# Mutating an antibody Fv against a bacterial ferredoxin domain protein

The target was a (2Fe-2S) ferredoxin domain-containing protein from a Bacteroidales bacterium, possibly a single domain of the full protein.

Target sequence: MSNVEPKIKVNICLGSSCFARGNKELVKELNEFFMRHHLLEYIDFKGTRCFGECKDGPFCKIDDKLLSFHSVTEVISFLKQNYPIFNKIDL

Starting Fv: VH: QVQLQESGPGLVKPSETLSLTCTVSGYSITKDYDWNWIRQPFGKGLEWMGYIFFDGVTDFNPSLKNRVTISRDTSKNQFSLKLSSVTAADTAVYYCARSYVSGQFDYWGQGTTVTVSS VL: DIQMTQSPSSLSASVGDRVTITCRASQDIIFILNWYQQKPGKAPKLLIYYADELQSGVPSRFSGSGSGTDYTFTISSLQPEDIATYFCQQGFRFPLTFGGGTKLEIK

Predicted complex (target, then binder):
């Protein structure tokens, strides 16, 4: 019997058109990164409504932690630092 | 210029295996992109069958119930489709196509008709 | 699987008309939606990707919009050469899925 690890929830704010356009590029890059590296078996990646903090750019929620990110590199660094599964994936 | 061309038999008997090859010129199938098979029954919609990534990883439409295999010959810059246990429902035009991760199918073969008939 | 519901299934319009085709996804696909033109006997041709980005070499009368589950494809001024079937396709999750198509004719 195998233990099935729950997927890491990654939610991107798709709020107002101004912020959604900023997040559009981040979402494109994240989705492309996740698909190119075959990571969708570990990650539950979704868009979501605005988290209520729209003034300071794009927001990403990773599990229960709300974060302001400006690049894919920041998201990937956070994942590597906080989720051991990514330490063995050669990125 | 990137070009894709399907080849293989146009007639296959029921219960046999459909086998097609896509020859790619102008771009190496191991450099980037996803290399896909898509089919279209006459007068009907498009069905994605599966892909092989540039790195060799494959995935298939679960609707095809493990009847699909996709492989490649990197020395010939070709990738191939096998569809086992075919029936009349598998009669369609078969396309090979290149996509970038999210299914932007930017180059297509001209398509080849495969008829499943006794 | 993500179902793509495309409407109308067929459409007849005059040269110069504005044409609108819609596509609805059964779940949020966050603008990862592509549009294709297919002429009889030919392979599909990519027109628009990521909902609103025009593929290189595609005339500017073609445009797209939408996010979430609801997407729109527009031809601003219909030309005789635009007779074709048009398909939407979601690229967000495997298996990749296509809408049922819209057959466009000139009256």
């Amino acid at each position: 019997m195998s233990n099935v690890e729950p997927k890491i929830k990654v939610n991107i704010c798709l709020g107002s058109s101004c912020f959604a356009r900023g997040n559009k590029e981040l979402v494109k890059e994240l989705n492309e990164f996740f698909m190119r590296h075959h990571l969708l078996e570990y990650i539950d990646f979704k868009g979501t409504r605005c988290f209520g903090e729209c003034k300071d750019g794009p927001f990403c929620k990773i599990d229960d932690k709300l974060l302001s990110f400006h690049s894919v590199t920041e998201v990937i660094s956070f994942l590597k630092q906080n989720y051991p599964i990514f330490n063995k994936i050669d990125l | 210029q990137v070009q894709l061309q399907e080849s293989g038999p146009g007639l296959v008997k029921p219960s046999e295996t459909l086998s097609l090859t896509c020859t790619v010129s102008g771009y190496s199938i191991t450099k980037d992109y996803d290399w896909n098979w898509i089919r279209q029954p006459f007068g009907k919609g498009l069905e994605w069958m599966g892909y092989i990534f540039f790195d060799g990883v494959t995935d298939f439409n679960p609707s095809l119930k493990n009847r699909v295999t996709i492989s490649r010959d990197t020395s010939k810059n070709q990738f191939s489709l096998k569809l086992s246990s075919v029936t009349a429902a598998d009669t369609a035009v078969y396309y090979c196509a290149r996509s970038y991760v999210s299914g932007q199918f930017d180059y297509w073969g001209q398509g080849t008709t495969v008829t499943v008939s006794s | 699987d993500i179902q793509m519901t495309q409407s109308p299934s067929s459409l007849s319009a005059s040269v110069g008309d504005r044409v609108t085709i819609t596509c609805r996804a059964s779940q949020d696909i966050i603008f990862i939606l592509n549009w294709y033109q297919q002429k009889p006997g030919k392979a599909p041709k990519l027109l628009i990707y990521y909902a609103d980005e025009l593929q290189s070499g595609v005339p500017s009368r073609f445009s797209g919009s939408g996010s979430g589950t609801d997407y729109t494809f527009t031809i601003s001024s219909l030309q005789p050469e635009d007779i074709a079937t048009y398909f939407c396709q979601q690229g967000f999750r495997f298996p990749l899925t296509f809408g049922g198509g819209t057959k466009l004719e000139i009256k």

The site comprised a helical face from Lys24 to Arg36, the strand from Asp44 to Gly47, and nearby residues including Leu14 and His38. Numbering ran sequentially along each chain, not by an antibody scheme. Every structure and effect reported here came from a computed prediction of the interface, not from measurement.

1. The first mutant was light-chain F31G/D52F. Phe31 in CDR-L1 had rested against target Lys24, Val27 and Lys28, and Asp52 in CDR-L2 had formed a salt bridge with Lys24. The predicted call was that binding went down, so the starting design remained the baseline. No reliable pose emerged. Removing the ring at position 31 may have cost nonpolar packing, but the mutations were not separated.

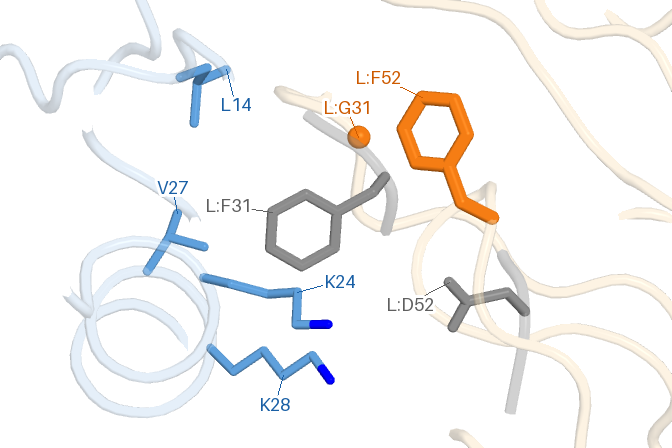
Light-chain F31G/D52F near target Leu14, Lys24, Val27 and Lys28, with old side chains gray, new ones orange and target residues blue. Here and below, any dashes link polar atoms that lie close in one sampled model; the text follows the consensus of the predictions, so the two can differ.

2. Heavy-chain D59N was paired with light-chain I30T. Asp59 in CDR-H2 had made no consistent target contact, while Ile30 in CDR-L1 had touched target Leu14, Val27 and Gly47. Predicted binding was better than that of the baseline, and both mutations were carried forward. Asn59 also lacked a lasting contact. Thr30 lay against target Lys46 and Gly47 and hydrogen-bonded to the Gly47 backbone. Light-chain Phe31 reached target Leu14 and light-chain Arg93 formed a salt bridge with target Asp44, although heavy-chain Tyr100 and light-chain Tyr50 lost hydrogen bonds to target Arg36 and Glu32, respectively. A small hydroxyl-bearing residue plausibly suited the exposed strand backbone, but neither mutation was tested alone.

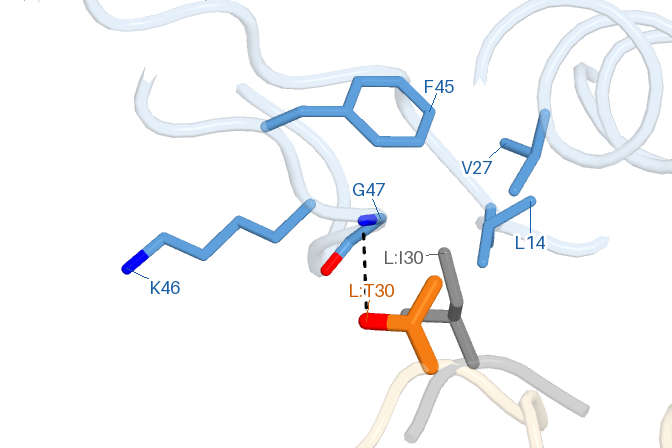
Light-chain I30T beside target Leu14, Val27, Phe45, Lys46 and Gly47.

3. Light-chain Y50F removed the hydroxyl from a CDR-L2 tyrosine that had leaned on target Lys28 and hydrogen-bonded to Asn31. The mutant's predicted affinity decreased sharply, and it was dropped. Phe50 touched target Lys24 and Lys28, while light-chain Phe31 left Val27 and Lys28 and met Phe19. The hydroxyl probably both supplied a polar contact and helped seat the light chain on the helix.

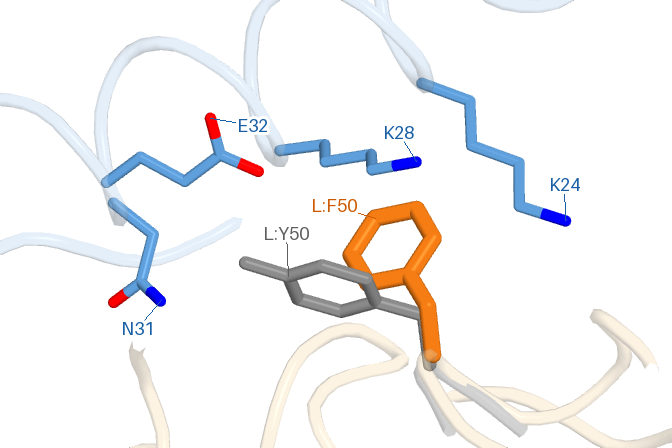
Light-chain Y50F with target Lys24, Lys28, Asn31 and Glu32.

4. Light-chain F92Y added a hydroxyl to a CDR-L3 ring that had contacted target Lys46. With this mutation, affinity was expected to stay about where it was, and Phe92 was retained. Tyr92 lay against target Phe45 and Lys46 and hydrogen-bonded to the Phe45 backbone. The hydrogen bonds lost in mutant 2 also returned. These additions brought no clear benefit, perhaps because the polar groups gave up comparable bonds to water.

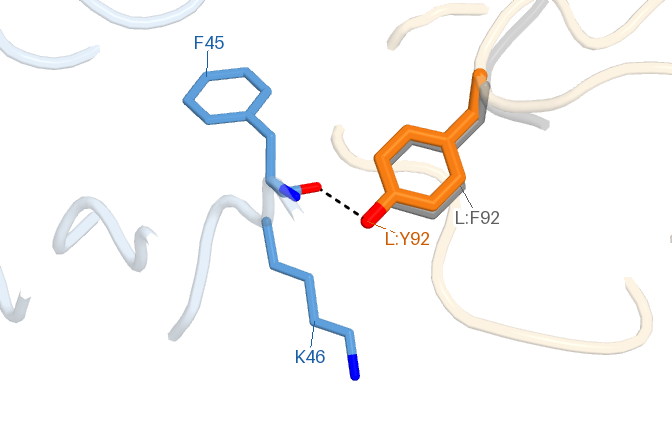
Light-chain F92Y next to target Phe45 and Lys46.

5. Light-chain F31E put a carboxylate in place of the ring that had covered target Leu14, Lys24, Val27 and Lys28. The computed call had binding far down, and the baseline stood. The complex could not be modelled with confidence. Although the lysines might seem to invite an acid, their hydrocarbon stems probably joined the leucine and valine in a greasy patch ill suited to a charge.

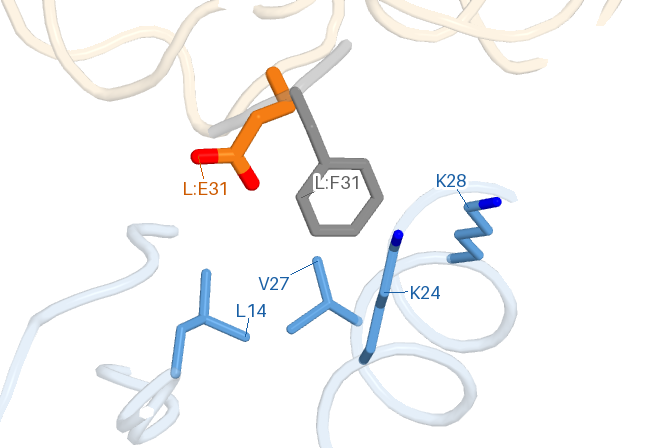
Light-chain F31E among target Leu14, Lys24, Val27 and Lys28.

6. Heavy-chain D32V came with light-chain I32F. The CDR-H1 aspartate had formed a salt bridge with target Arg36, and the CDR-L1 isoleucine had touched target Asn31. Modelled binding was far worse than that of the baseline, and neither mutation was kept. The new contacts were uncertain. Valine could not pair with arginine's charge, and phenylalanine may have crowded the helix, so either could have been responsible.

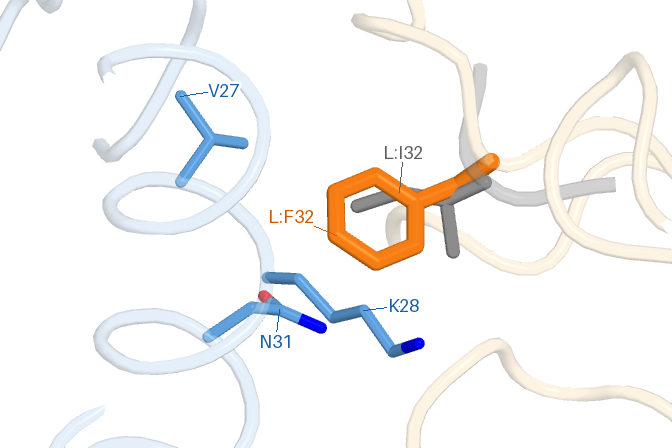
Light-chain I32F near target Val27, Lys28 and Asn31.

7. Light-chain F31W enlarged the ring that had sat on target Leu14, Lys24, Val27 and Lys28. This mutant's computed affinity decreased greatly, so Phe31 stayed. Trp31 kept those contacts except Lys28. Light-chain Tyr50 gained interactions with target Lys24 and Glu32, but light-chain Thr30 lost its hydrogen bond to target Gly47. The bulkier indole apparently disturbed the fit of CDR-L1, suggesting that shape mattered as well as aromatic character.

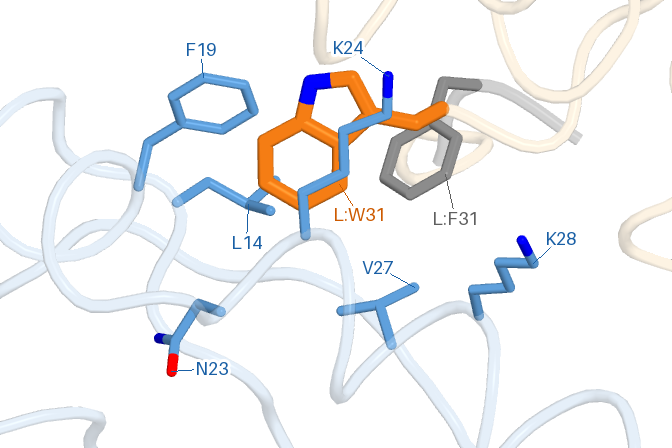
Light-chain F31W with target Leu14, Phe19, Lys24, Val27 and Lys28.

8. Heavy-chain Y100Q replaced a CDR-H3 tyrosine that had lain across target Glu32 and Arg36. With glutamine there, affinity was expected to fall steeply, and the mutation was discarded. No dependable placement was obtained. Glutamine could still offer hydrogen bonds, so the likelier loss was the broad, rigid ring against those long side chains.

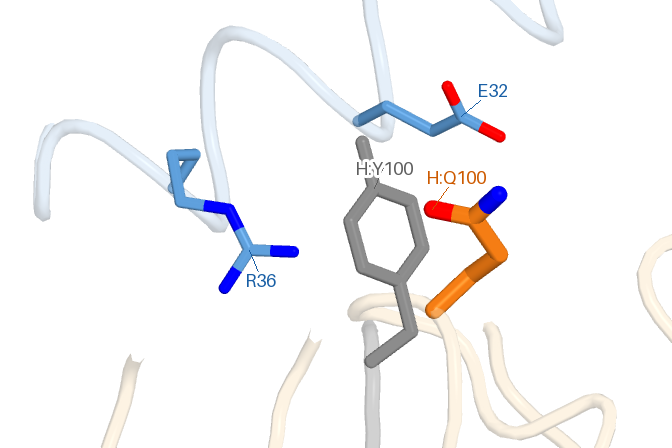
Heavy-chain Y100Q beside target Glu32 and Arg36.

9. Heavy-chain V101I was combined with light-chain Y50H. Val101 in CDR-H3 had touched target Glu32 and Met35, and Tyr50 had contacted target Lys28 and hydrogen-bonded to Asn31. The prediction put binding far down, leaving the baseline unchanged. The pose was too uncertain to read. Histidine may have been too short to replace the tyrosine hydroxyl, consistent with mutant 3, though crowding by isoleucine could also have contributed.

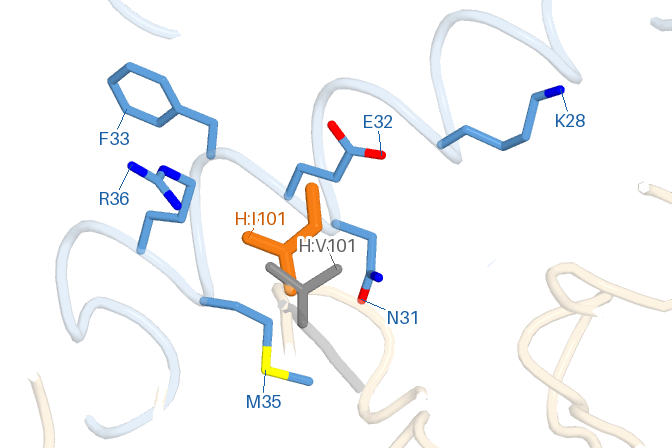
Heavy-chain V101I, laid onto the earlier design's pose, near target Asn31, Glu32, Met35 and Arg36.

10. Light-chain T30Y/F31G altered adjacent CDR-L1 residues. Thr30 had engaged target Lys46 and Gly47, and Phe31 the patch of Leu14, Lys24, Val27 and Lys28. Predicted binding was worse than that of the baseline, and the pair was set aside. Tyr30 kept threonine's contacts, including the backbone hydrogen bond, and reached Leu14 and Val27, while Gly31 made no lasting contact. Among other shifts, light-chain Arg93 lost its salt bridge to target Asp44. A ring at position 30 seemed to replace only part of what Phe31 had provided.

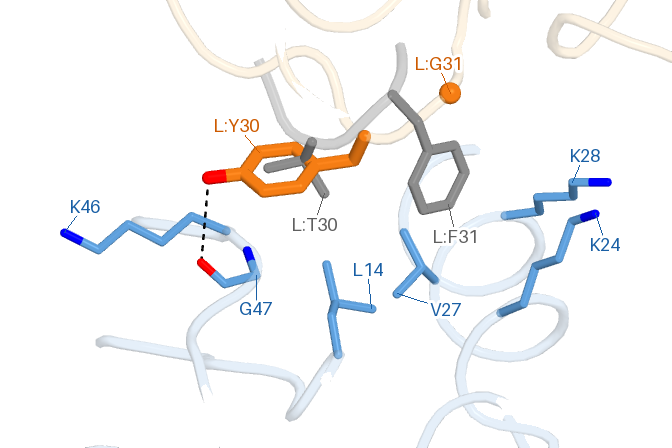
Light-chain T30Y/F31G with target Leu14, Lys24, Val27, Lys28, Lys46 and Gly47.

11. Light-chain T30N exchanged the threonine that had touched target Lys46 and hydrogen-bonded to Gly47 for another small polar residue. The mutant's predicted affinity decreased, and Thr30 remained. Asn30 preserved the backbone bond but no longer touched Lys46, and light-chain Phe31 slipped off target Val27 and Lys28. New contacts between light-chain Tyr50 and target Glu32 did not compensate. Threonine's compact, branched shape therefore seemed to matter alongside its hydrogen bond.

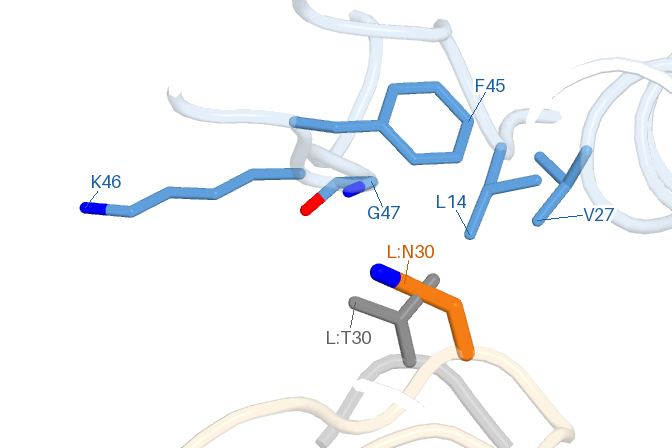
Light-chain T30N near target Leu14, Val27, Phe45, Lys46 and Gly47.

12. Heavy-chain D34E lengthened a CDR-H1 acid that had made no persistent contact with the target. With this mutation, affinity was expected to increase, and the mutant became the baseline. Glu34 had no regular target partner either, but light-chain Tyr50 gained a hydrogen bond to target Glu32. That bond had also appeared in poorer mutants, so the contacts did not explain the gain. An indirect effect on loop positioning was possible.

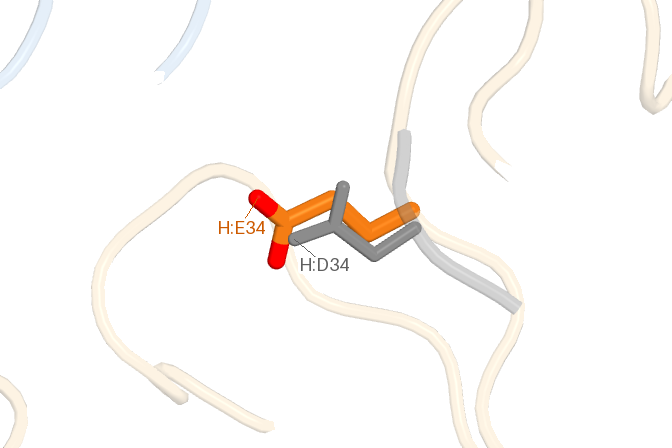
Heavy-chain D34E, with no target residue close enough to be drawn.

13. Heavy-chain S102G accompanied light-chain F31G. Ser102 in CDR-H3 had hydrogen-bonded to target Asn31, and Phe31 had covered target Leu14, Lys24, Val27 and Lys28. The computed call was a large drop in binding, and both mutations were rejected. Gly102 only grazed target Asn31 and Met35, and Gly31 held no stable contact. Light-chain Thr30 also let go of target Gly47, and light-chain Tyr50 lost its bond to Asn31. Stripping both side chains probably weakened the nonpolar packing and the polar network together.

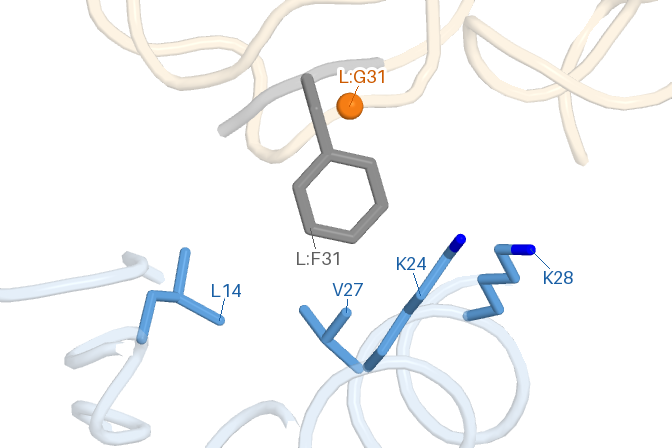
Light-chain F31G opposite target Leu14, Lys24, Val27 and Lys28.

14. Heavy-chain V57R was paired with light-chain T30L. Val57 in CDR-H2 had touched target His38, and Thr30 had sat against target Gly47, hydrogen-bonded to its backbone. Modelled binding was worse than that of the baseline, which was retained. Arg57 still contacted His38. Leu30 spread over target Leu14, Val27, Phe45, Lys46 and Gly47 without the hydrogen bond, and light-chain Phe31 traded Leu14 for Phe19. Leucine may have competed with its neighbour for space, though a cost from arginine could not be excluded.

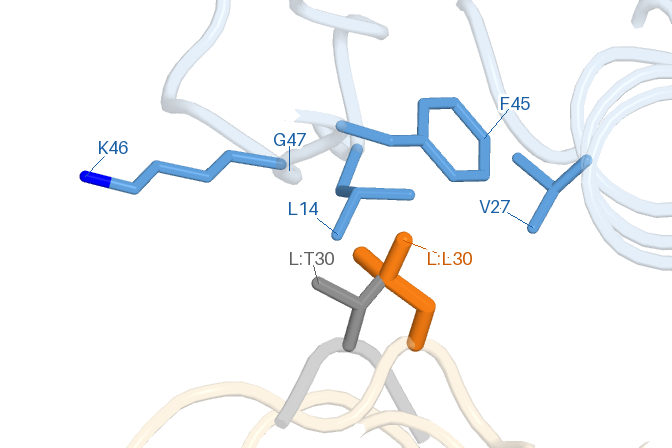
Light-chain T30L beside target Leu14, Val27, Phe45, Lys46 and Gly47.

15. Light-chain D52Y replaced the CDR-L2 aspartate that had formed a salt bridge with target Lys24. The mutant's predicted affinity increased, and it became the baseline. Tyr52 lay against Lys24, while neighbouring light-chain Glu53 took over the salt bridge and light-chain Tyr50 added packing against target Glu32. The lysine apparently gained aromatic cover while keeping a charged partner. In hindsight, this pointed toward F31G as the liability in mutant 1, although both the ring and the background differed.

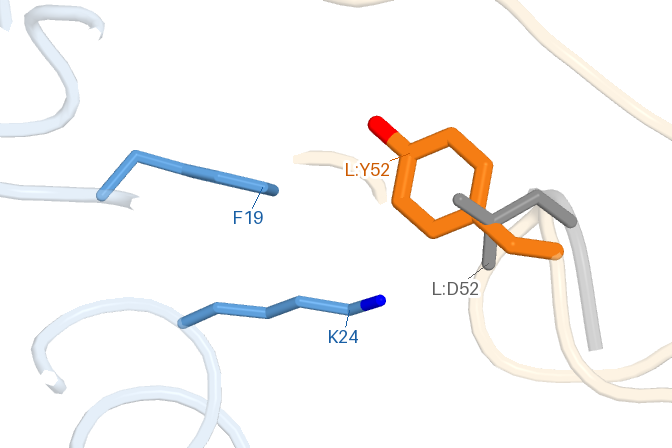
Light-chain D52Y with target Phe19 and Lys24.

The best design carried heavy-chain D34E/D59N and light-chain I30T/D52Y. Its predicted binding was far better than that of the start, and its interface was modelled with confidence.

Final Fv: VH: QVQLQESGPGLVKPSETLSLTCTVSGYSITKDYEWNWIRQPFGKGLEWMGYIFFDGVTNFNPSLKNRVTISRDTSKNQFSLKLSSVTAADTAVYYCARSYVSGQFDYWGQGTTVTVSS VL: DIQMTQSPSSLSASVGDRVTITCRASQDITFILNWYQQKPGKAPKLLIYYAYELQSGVPSRFSGSGSGTDYTFTISSLQPEDIATYFCQQGFRFPLTFGGGTKLEIK

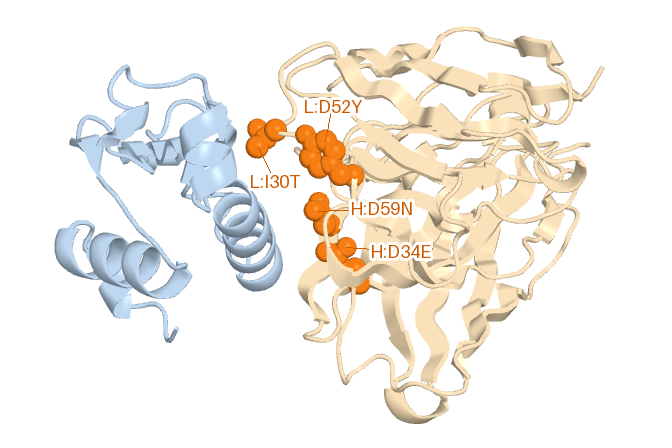
The final complex, with the target pale blue, the binder pale orange and side chains that differ from the start as orange spheres.

The predictions favored a light chain that bridged the target's helix and strand. Its position 31 suited phenylalanine, over target Leu14, Phe19, Lys24, Val27 and Lys28, and position 30 suited threonine, bonded to the Gly47 backbone. Position 50 called for tyrosine, hydrogen-bonded to target Asn31 and Glu32. Tyrosine was preferred to aspartate at 52, with light-chain Glu53 pairing with the target lysines. Light-chain Arg93, never mutated, held target Asp44 and the Phe45 backbone.

On the heavy chain, the predictions favored Tyr100 against target Glu32 and Arg36, and glutamate at 34 for reasons that remained unclear. Heavy-chain Asp32 and Ser102 appeared worth keeping as partners for target Arg36 and Asn31, as did Val101 against Met35, though each was changed only alongside another mutation. The changes to avoid, by these predictions, were shrinking, charging or enlarging light-chain Phe31, removing the light-chain Tyr50 hydroxyl, and giving up the heavy-chain Tyr100 ring. Extra contacts alone did not reliably improve computed binding.